Shaping a nanobody against DNA-damage-inducible protein I

DNA-damage-inducible protein I is a small protein from Enterobacterales. The site considered here combines a helical face with neighbouring strands and loops, and mixes nonpolar side chains with charged ones.

The target sequence is: MHVEVTINKSKKLPKGAVPALAVELDKRLKYRWPDIKTNVKLASSDGLSIRGGTSDDREIIEEILQEIWESADDWFQP

The starting nanobody is: QWQLVESGGGLVQAGGSLRLSCTASGFTGRLPLMGWYRQTAGNEREWVAFIFVSRYKDYADSVKGRFTISRDNAKNTVYLQMNSLKPEDTAVYYCATEVRLLSDDYSWGQGTPVTVSS

Folding the sequences together gives this model.
């Protein structure tokens, strides 16, 4: 299963936030799917693309993304 | 439903100070990104400041050294301390946040007007 997250490059985020998000997402998704491939990049719009898996997998990944966002104090400490 | 409620706007003389507040009510999670924008009639909203988590702050060049953003994470509240106010700071000030990640638009408050007289 391959997961790609695009973050709108116009968002006001501190330096290093996108790479740190990428690290946290990879860690949490690999705990549940050890062979998952993940990518987080900047683009002209926000997006979530998933290749493989089920519709249930997509719902779980969306929930994990939201949990990561709401817990930024825990993983973003550059 | 969540809502953003701004307060603290008003009329102040040049050189004066105001403190704006914005609370995200009805939300039970944390909001890592909160910020302030401002708008004058006939213009687009202008970014003023953001705070990410409790420590990462940045400001528009026009307000650096005069404005300070801060937050109280327990209350989901963000503050904007505005010192050494100038007439060009006159605007409606909007609080903004991103409640759901991967939303192309922010969630906005209704705005609090600030007027700085010379």
């Amino acid at each position: 299963m391959h997961v790609e997250v695009t973050i709108n490059k116009s968002k006001k985020l501190p330096k290093g936030a996108v790479p740190a998000l990428a690290v946290e997402l990879d860690k949490r998704l690999k705990y549940r799917w050890p062979d998952i491939k993940t990518n987080v990049k900047l683009a002209s719009s926000d997006g979530l693309s998933i290749r493989g898996g089920t519709s249930d997998d997509r719902e779980i990944i969306e929930e994990i993304l939201q949990e990561i966002w709401e817990s930024a104090d825990d993983w973003f400490q550059p | 439903q969540w809502q953003l409620v701004e307060s603290g706007g008003g009329l102040v003389q040049a050189g004066g100070s105001l403190r704006l507040s914005c609370t995200a009510s009805g939300f039970t999670g944390r909001l890592p990104l909160m910020g302030w924008y401002r708008q004058t009639a006939g213009n687009e909203r202008e970014w003023v400041a953001f705070i990410f988590v409790s420590r990462y702050k940045d400001y528009a060049d026009s307000v650096k050294g005069r404005f300070t953003i801060s937050r109280d994470n327990a209350k989901n509240t963000v503050y904007l301390q505005m010192n050494s106010l100038k007439p060009e700071d006159t605007a409606v000030y909007y609080c903004a946040t991103e409640v759901r990640l991967l939303s192309d638009d922010y969630s906005w408050g209704q705005g609090t007007p600030v007027t700085v007289s010379s």

Residues are numbered sequentially along each chain, not by an antibody scheme. All structures are modelled, and every effect on binding comes from a computed interface score rather than a measurement. Each variant in this ranked series is made from the best design so far, called the template, and compared with it. Replacements are always in the binder, whose binding loops are CDR1, CDR2 and CDR3.

Problem: Y106 in CDR3 only grazes target K11 and K12. What does Y106→F, which removes its hydroxyl, do?

Solution: The variant scores below the template. F106 has no persistent target contact, and binder L101 loses its backbone hydrogen bond to target Q66. The hydroxyl may help position the loop.

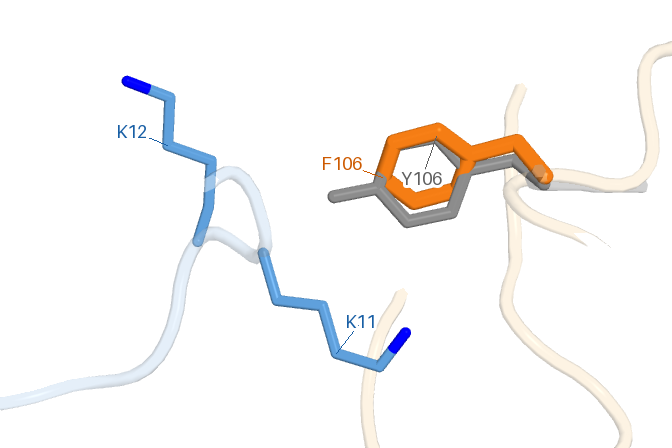
Y106→F beside target K11 and K12, with the old side chain gray, the new one orange and target residues blue. The close-ups each come from a single predicted structure, whose polar contacts are dashed; the description keeps to bonds found in a majority of the models.

Problem: V53 in CDR2 rests against target A72 and D73, while L101 in CDR3 touches target W69 and makes a backbone hydrogen bond to Q66. How do V53→Y and L101→Y fare together?

Solution: This is expected to be a weaker binder. It cannot be placed reliably on the target, so no contacts explain the result. Either larger ring might be hard to accommodate.

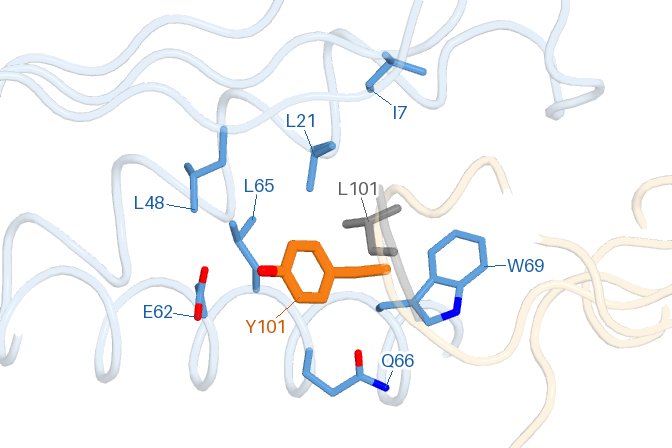
L101→Y among target I7, L21, L65, Q66 and W69.

Problem: E98 in CDR3 lies against target K11 and W69, forming a salt bridge with K11 and sitting near D46. What follows from E98→L?

Solution: It is predicted to stabilize the complex greatly, and the variant becomes the template. Leucine retains the packing against both residues and a backbone hydrogen bond to W69. Binder L101 gains target I7 and switches its backbone bond from Q66 to K11, though some contacts elsewhere disappear. Removing a negative charge near D46 and offering W69 a nonpolar neighbour probably outweigh the lost salt bridge.

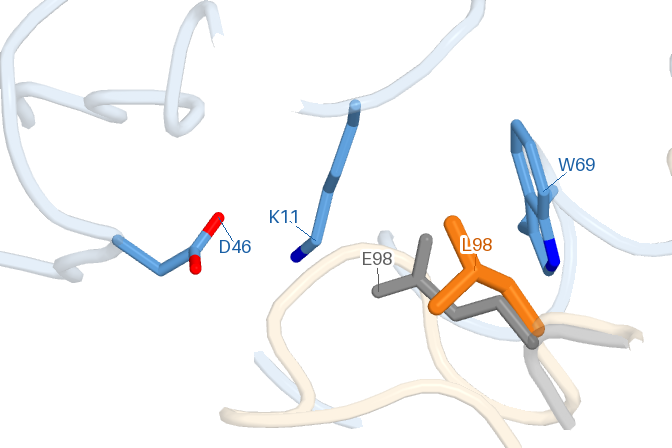
E98→L with target K11, D46 and W69.

Problem: Y56 in CDR2 covers target P14 and F76, and binder L101 now nestles among target I7, L21 and W69. What happens with Y56→A and L101→Y?

Solution: The pair is far inferior by the score, and the model yields no trustworthy arrangement to inspect. Alanine may cover too little, or tyrosine may crowd its neighbours, but the effects cannot be separated.

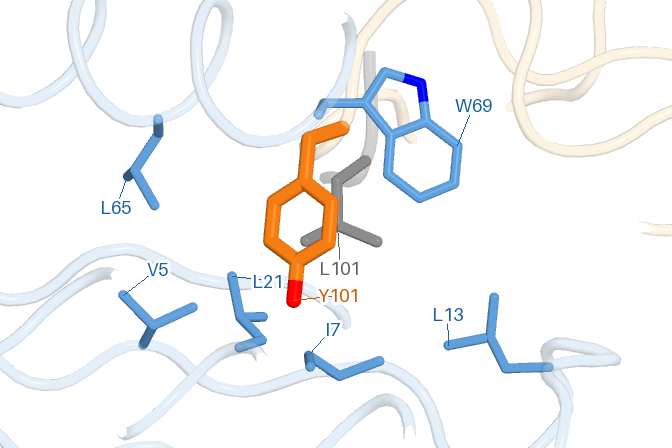
L101→Y surrounded by target I7, L13, L21 and W69.

Problem: P32 in CDR1 meets target W69 and A72, and L102 in CDR3 meets target V5, D46 and L65. What is the effect of P32→L with L102→H?

Solution: A much weaker binder is expected. Its position on the target is uncertain, leaving no contacts to interpret. Losing proline's rigidity and putting a polar ring on a largely nonpolar patch are both possible costs.

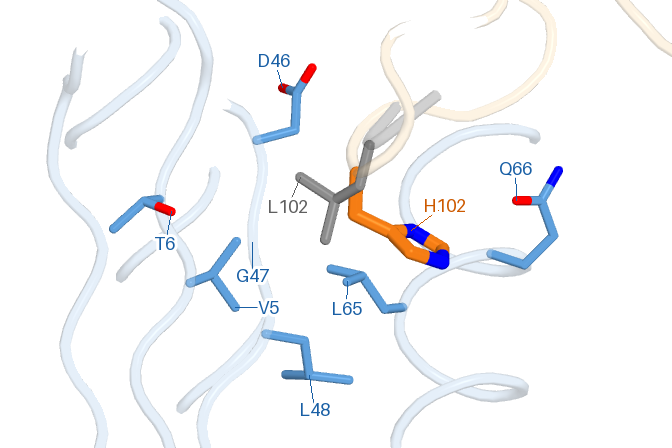
L102→H near target V5, D46, L48 and L65.

Problem: S103 in CDR3 makes a backbone hydrogen bond to target K11. How does S103→K compare?

Solution: It scores below the template. The bond is gone, and the lysine only brushes target K11 and D46. A small side chain may let this stretch of backbone approach the target more easily.

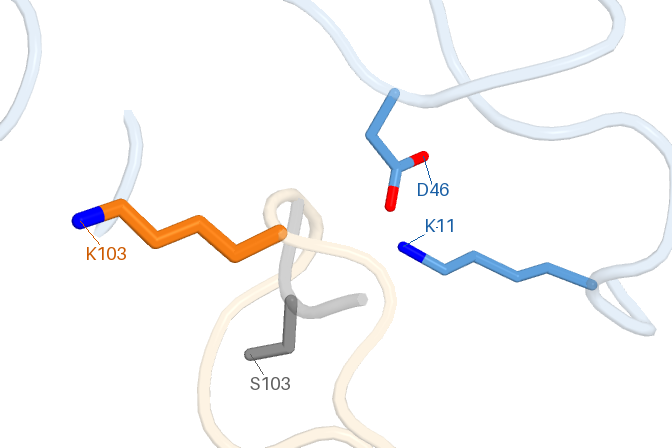
S103→K alongside target K11 and D46.

Problem: L33 in CDR1 leans on target W69. What does L33→D do?

Solution: The replacement is predicted to destabilize the complex severely. Aspartate hardly reaches W69. The likely cost is twofold: nonpolar contact is lost, and a charge that prefers water sits beside an aromatic ring.

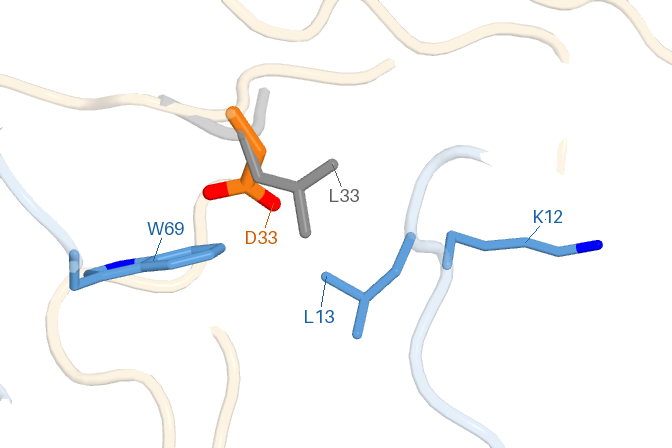
L33→D with target K12, L13 and W69.

Problem: Binder Y56 contacts target P14 and F76, and V99 in CDR3 has a backbone hydrogen bond to target Q66. What comes of Y56→V plus V99→P?

Solution: The variant is superior by the score, and both replacements enter the template. V56 holds P14 and F76 and also reaches target P78, while P99 keeps the bond to Q66. Valine may fit this nonpolar patch neatly, and proline may steady CDR3, but neither can be credited alone.

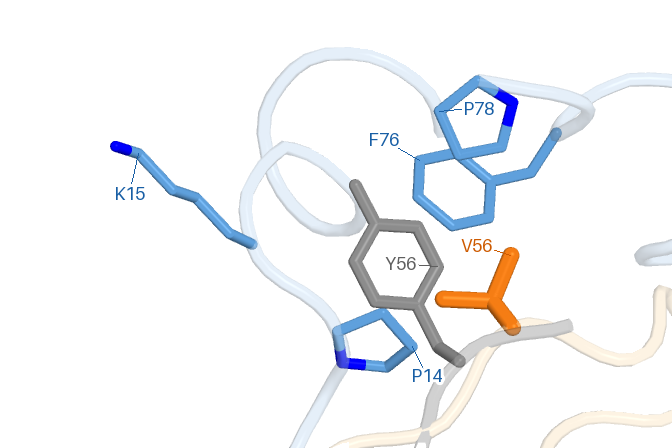
Y56→V against target P14, F76 and P78.

Problem: In CDR3, R100 skims target Q66 and W69, while L102 sits against target V5, D46 and L65. How do R100→S and L102→Y fare?

Solution: Together they score far below the template. S100 makes only slight contact. Y102 touches target L48 and L65 and forms a backbone hydrogen bond with G47, but leaves V5 and D46. Binder L98 also loses its packing against target W69, and binder S103 its bond to target K11, suggesting that the loop shifts at the expense of existing contacts.

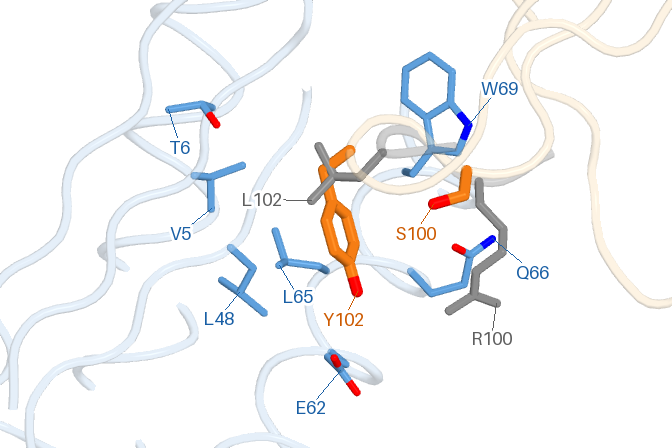
L102→Y and R100→S with target V5, L48, L65, Q66 and W69.

Problem: F50 in CDR2 spans target K12, L13 and P14. What is the result of F50→V?

Solution: The variant is expected to be a much weaker binder. Valine reaches only P14. Nonpolar character alone seems insufficient here, probably because it takes the ring's breadth to cover this target loop.

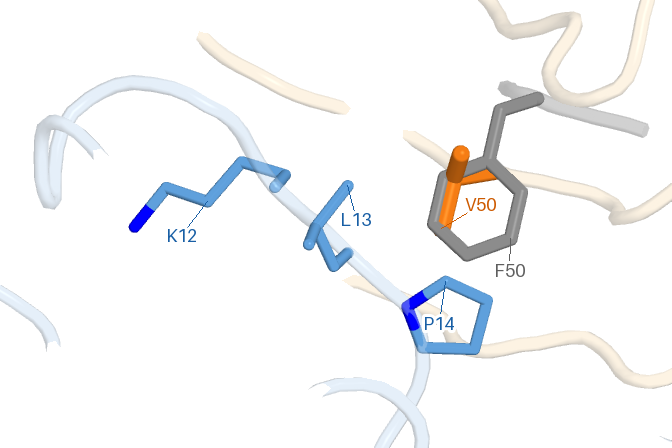
F50→V beside target K12, L13 and P14.

Problem: Binder V53 touches target A72 and D73, and D104 in CDR3 sits near the likewise negative target D46. What do V53→G and D104→S do?

Solution: They are predicted to stabilize the complex, and both are carried forward. The new residues make little contact themselves, but binder P32 gains target E70, binder F52 gains target W75, and binder S54 forms a backbone hydrogen bond to target D73. Glycine may let its neighbours settle closer, while serine may relieve repulsion. Their separate shares are unknown.

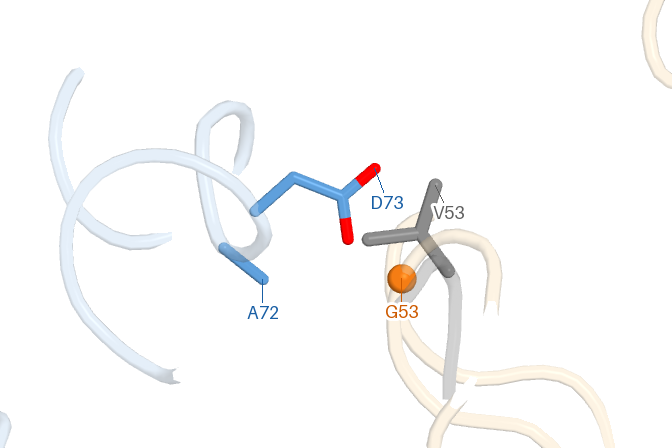
V53→G next to target A72 and D73.

Problem: R30 in CDR1 touches and hydrogen bonds to target E70, while F52 in CDR2 lies among target P14, W69, A72, W75 and F76. What happens with R30→K and F52→I?

Solution: By the score, this variant is far inferior. K30 touches E70 without the hydrogen bonds, and I52 misses W69 and W75. Binder W47 and F50 also lose target K12. Reduced aromatic packing and lost bonds could both matter, despite some gains elsewhere.

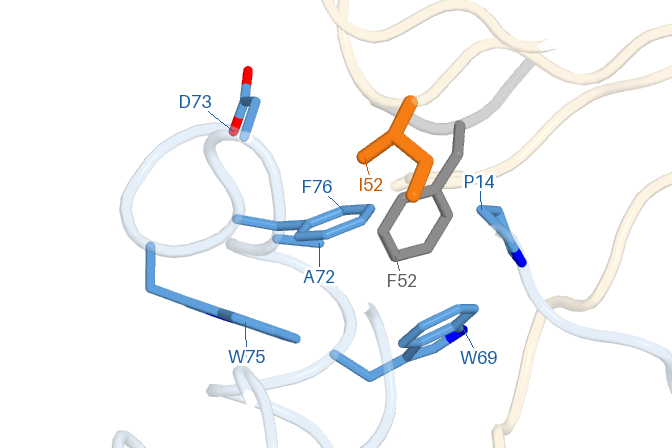
F52→I among target P14, W69, A72, W75 and F76.

Problem: Binder G53 scarcely meets target A72 and D73, and binder L98 presses against target K11 and W69. How does G53→V with L98→T compare?

Solution: It scores far below the template. V53 regains A72 and D73, but binder P32 loses target E70 and binder F52 loses target W75. T98 keeps only the backbone bond to W69. Valine may hold its neighbours away, and threonine may be too short and polar to substitute for leucine.

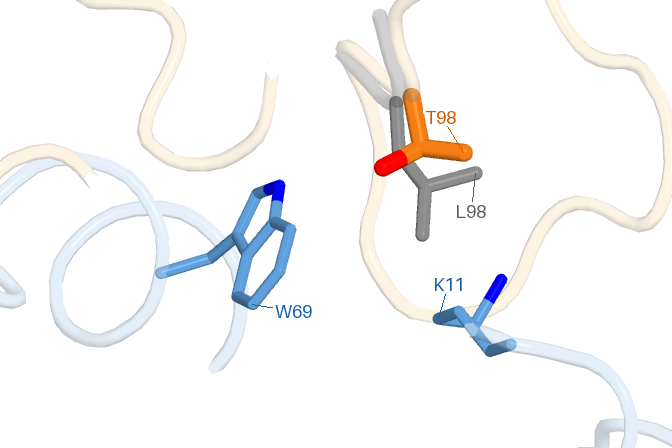
L98→T with target K11 and W69.

Problem: Binder V56 contacts target P14, F76 and P78. What does the extra carbon of V56→I do?

Solution: The variant scores about level with the template, which keeps valine. Isoleucine touches the same residues, so the patch appears to tolerate the added bulk without rewarding it.

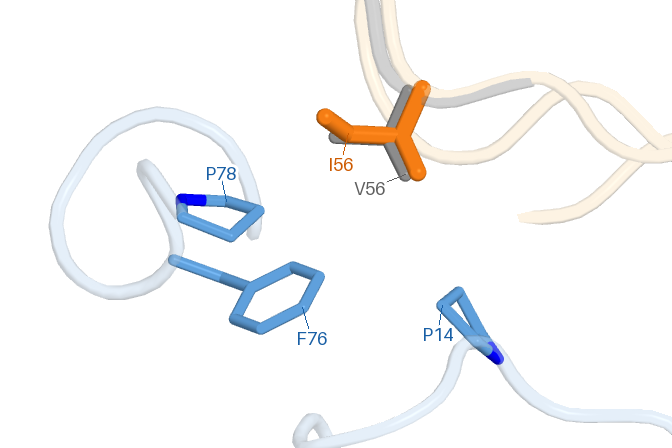
V56→I against target P14, F76 and P78.

Problem: Binder G53 lies lightly by target A72 and D73, and binder L102 covers target V5, D46, L48 and L65. What follows from G53→V and L102→N?

Solution: The pair is predicted to destabilize the complex greatly. N102 keeps V5 and L65 and hydrogen bonds to the backbone of target G47, but gives up D46 and L48. V53 touches D73, while binder S54 loses a hydrogen bond to that residue and binder F52 loses target W75. The new bonds apparently cannot offset these losses, though either replacement could dominate.

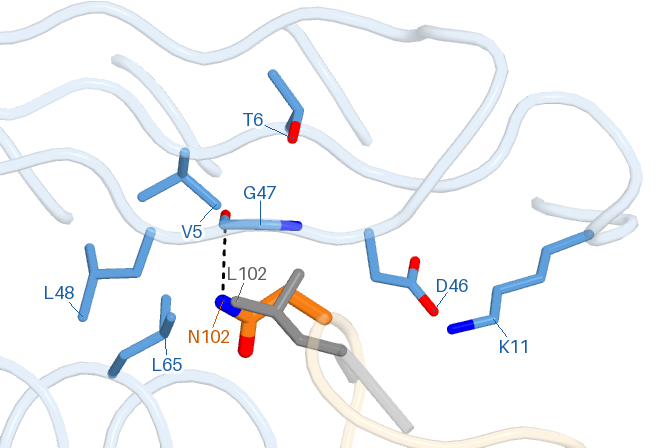
L102→N near target V5, D46, G47, L48 and L65.

Problem: S54 in CDR2 hydrogen bonds to target D73, and binder L98 rests on target K11 and W69. What is the effect of S54→E with L98→V?

Solution: A weaker binder is expected. E54 keeps the backbone bond but loses serine's other hydrogen bond and brings a negative charge close to D73. V98 retains leucine's partners, yet binder L101 loses target L21 and binder L102 loses target V5 and D46. Repulsion, a looser CDR3 or both may be responsible.

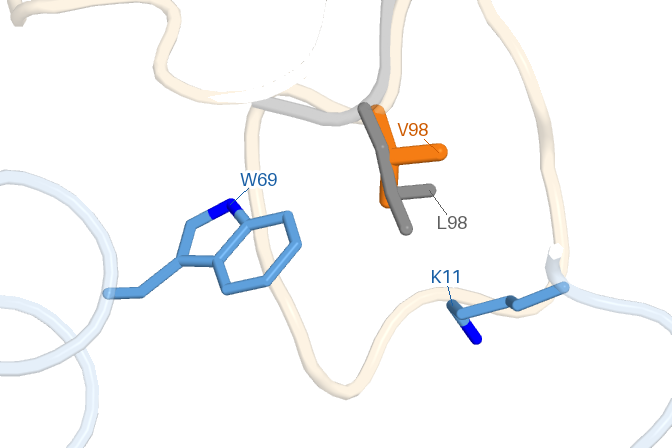
L98→V beside target K11 and W69.

The best design overall carries V53→G, Y56→V, E98→L, V99→P and D104→S. It scores far above the start, and its interface is predicted with confidence.

Its sequence is: QWQLVESGGGLVQAGGSLRLSCTASGFTGRLPLMGWYRQTAGNEREWVAFIFGSRVKDYADSVKGRFTISRDNAKNTVYLQMNSLKPEDTAVYYCATLPRLLSSDYSWGQGTPVTVSS

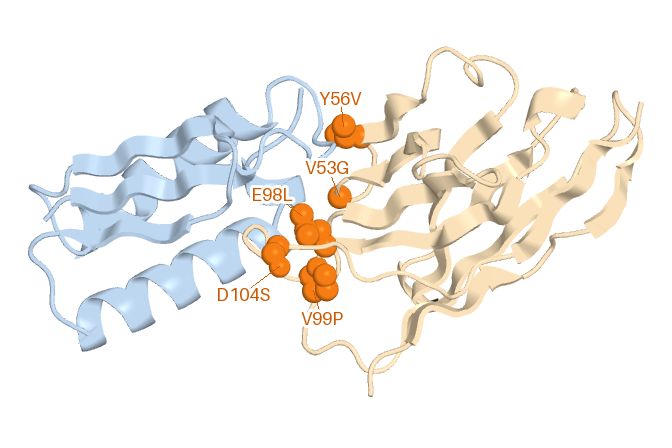
The whole final complex, with the target pale blue, the binder pale orange and side chains that differ from the start as orange spheres.

The predictions favor a binder that surrounds target W69 with nonpolar side chains, here P32, L33, F52, L98 and L101. Single replacements give the clearest support to leucine at binder positions 33 and 98, and to a broad ring at 50 over target K12 to P14. Evidence from paired replacements is less direct, but points to phenylalanine at 52 and leucines at 101 and 102. At 56, valine and isoleucine serve about equally.

Around this core, the favored binder has small residues at 53, 54, 103 and 104, proline at 99, tyrosine at 106, and an arginine at 30 that hydrogen bonds to target E70. The predictions argue against negative charges near target D46, W69 or D73, against shrinking the CDR2 phenylalanines, and against bulkier or more polar substitutes for the CDR3 leucines, even when these add a hydrogen bond.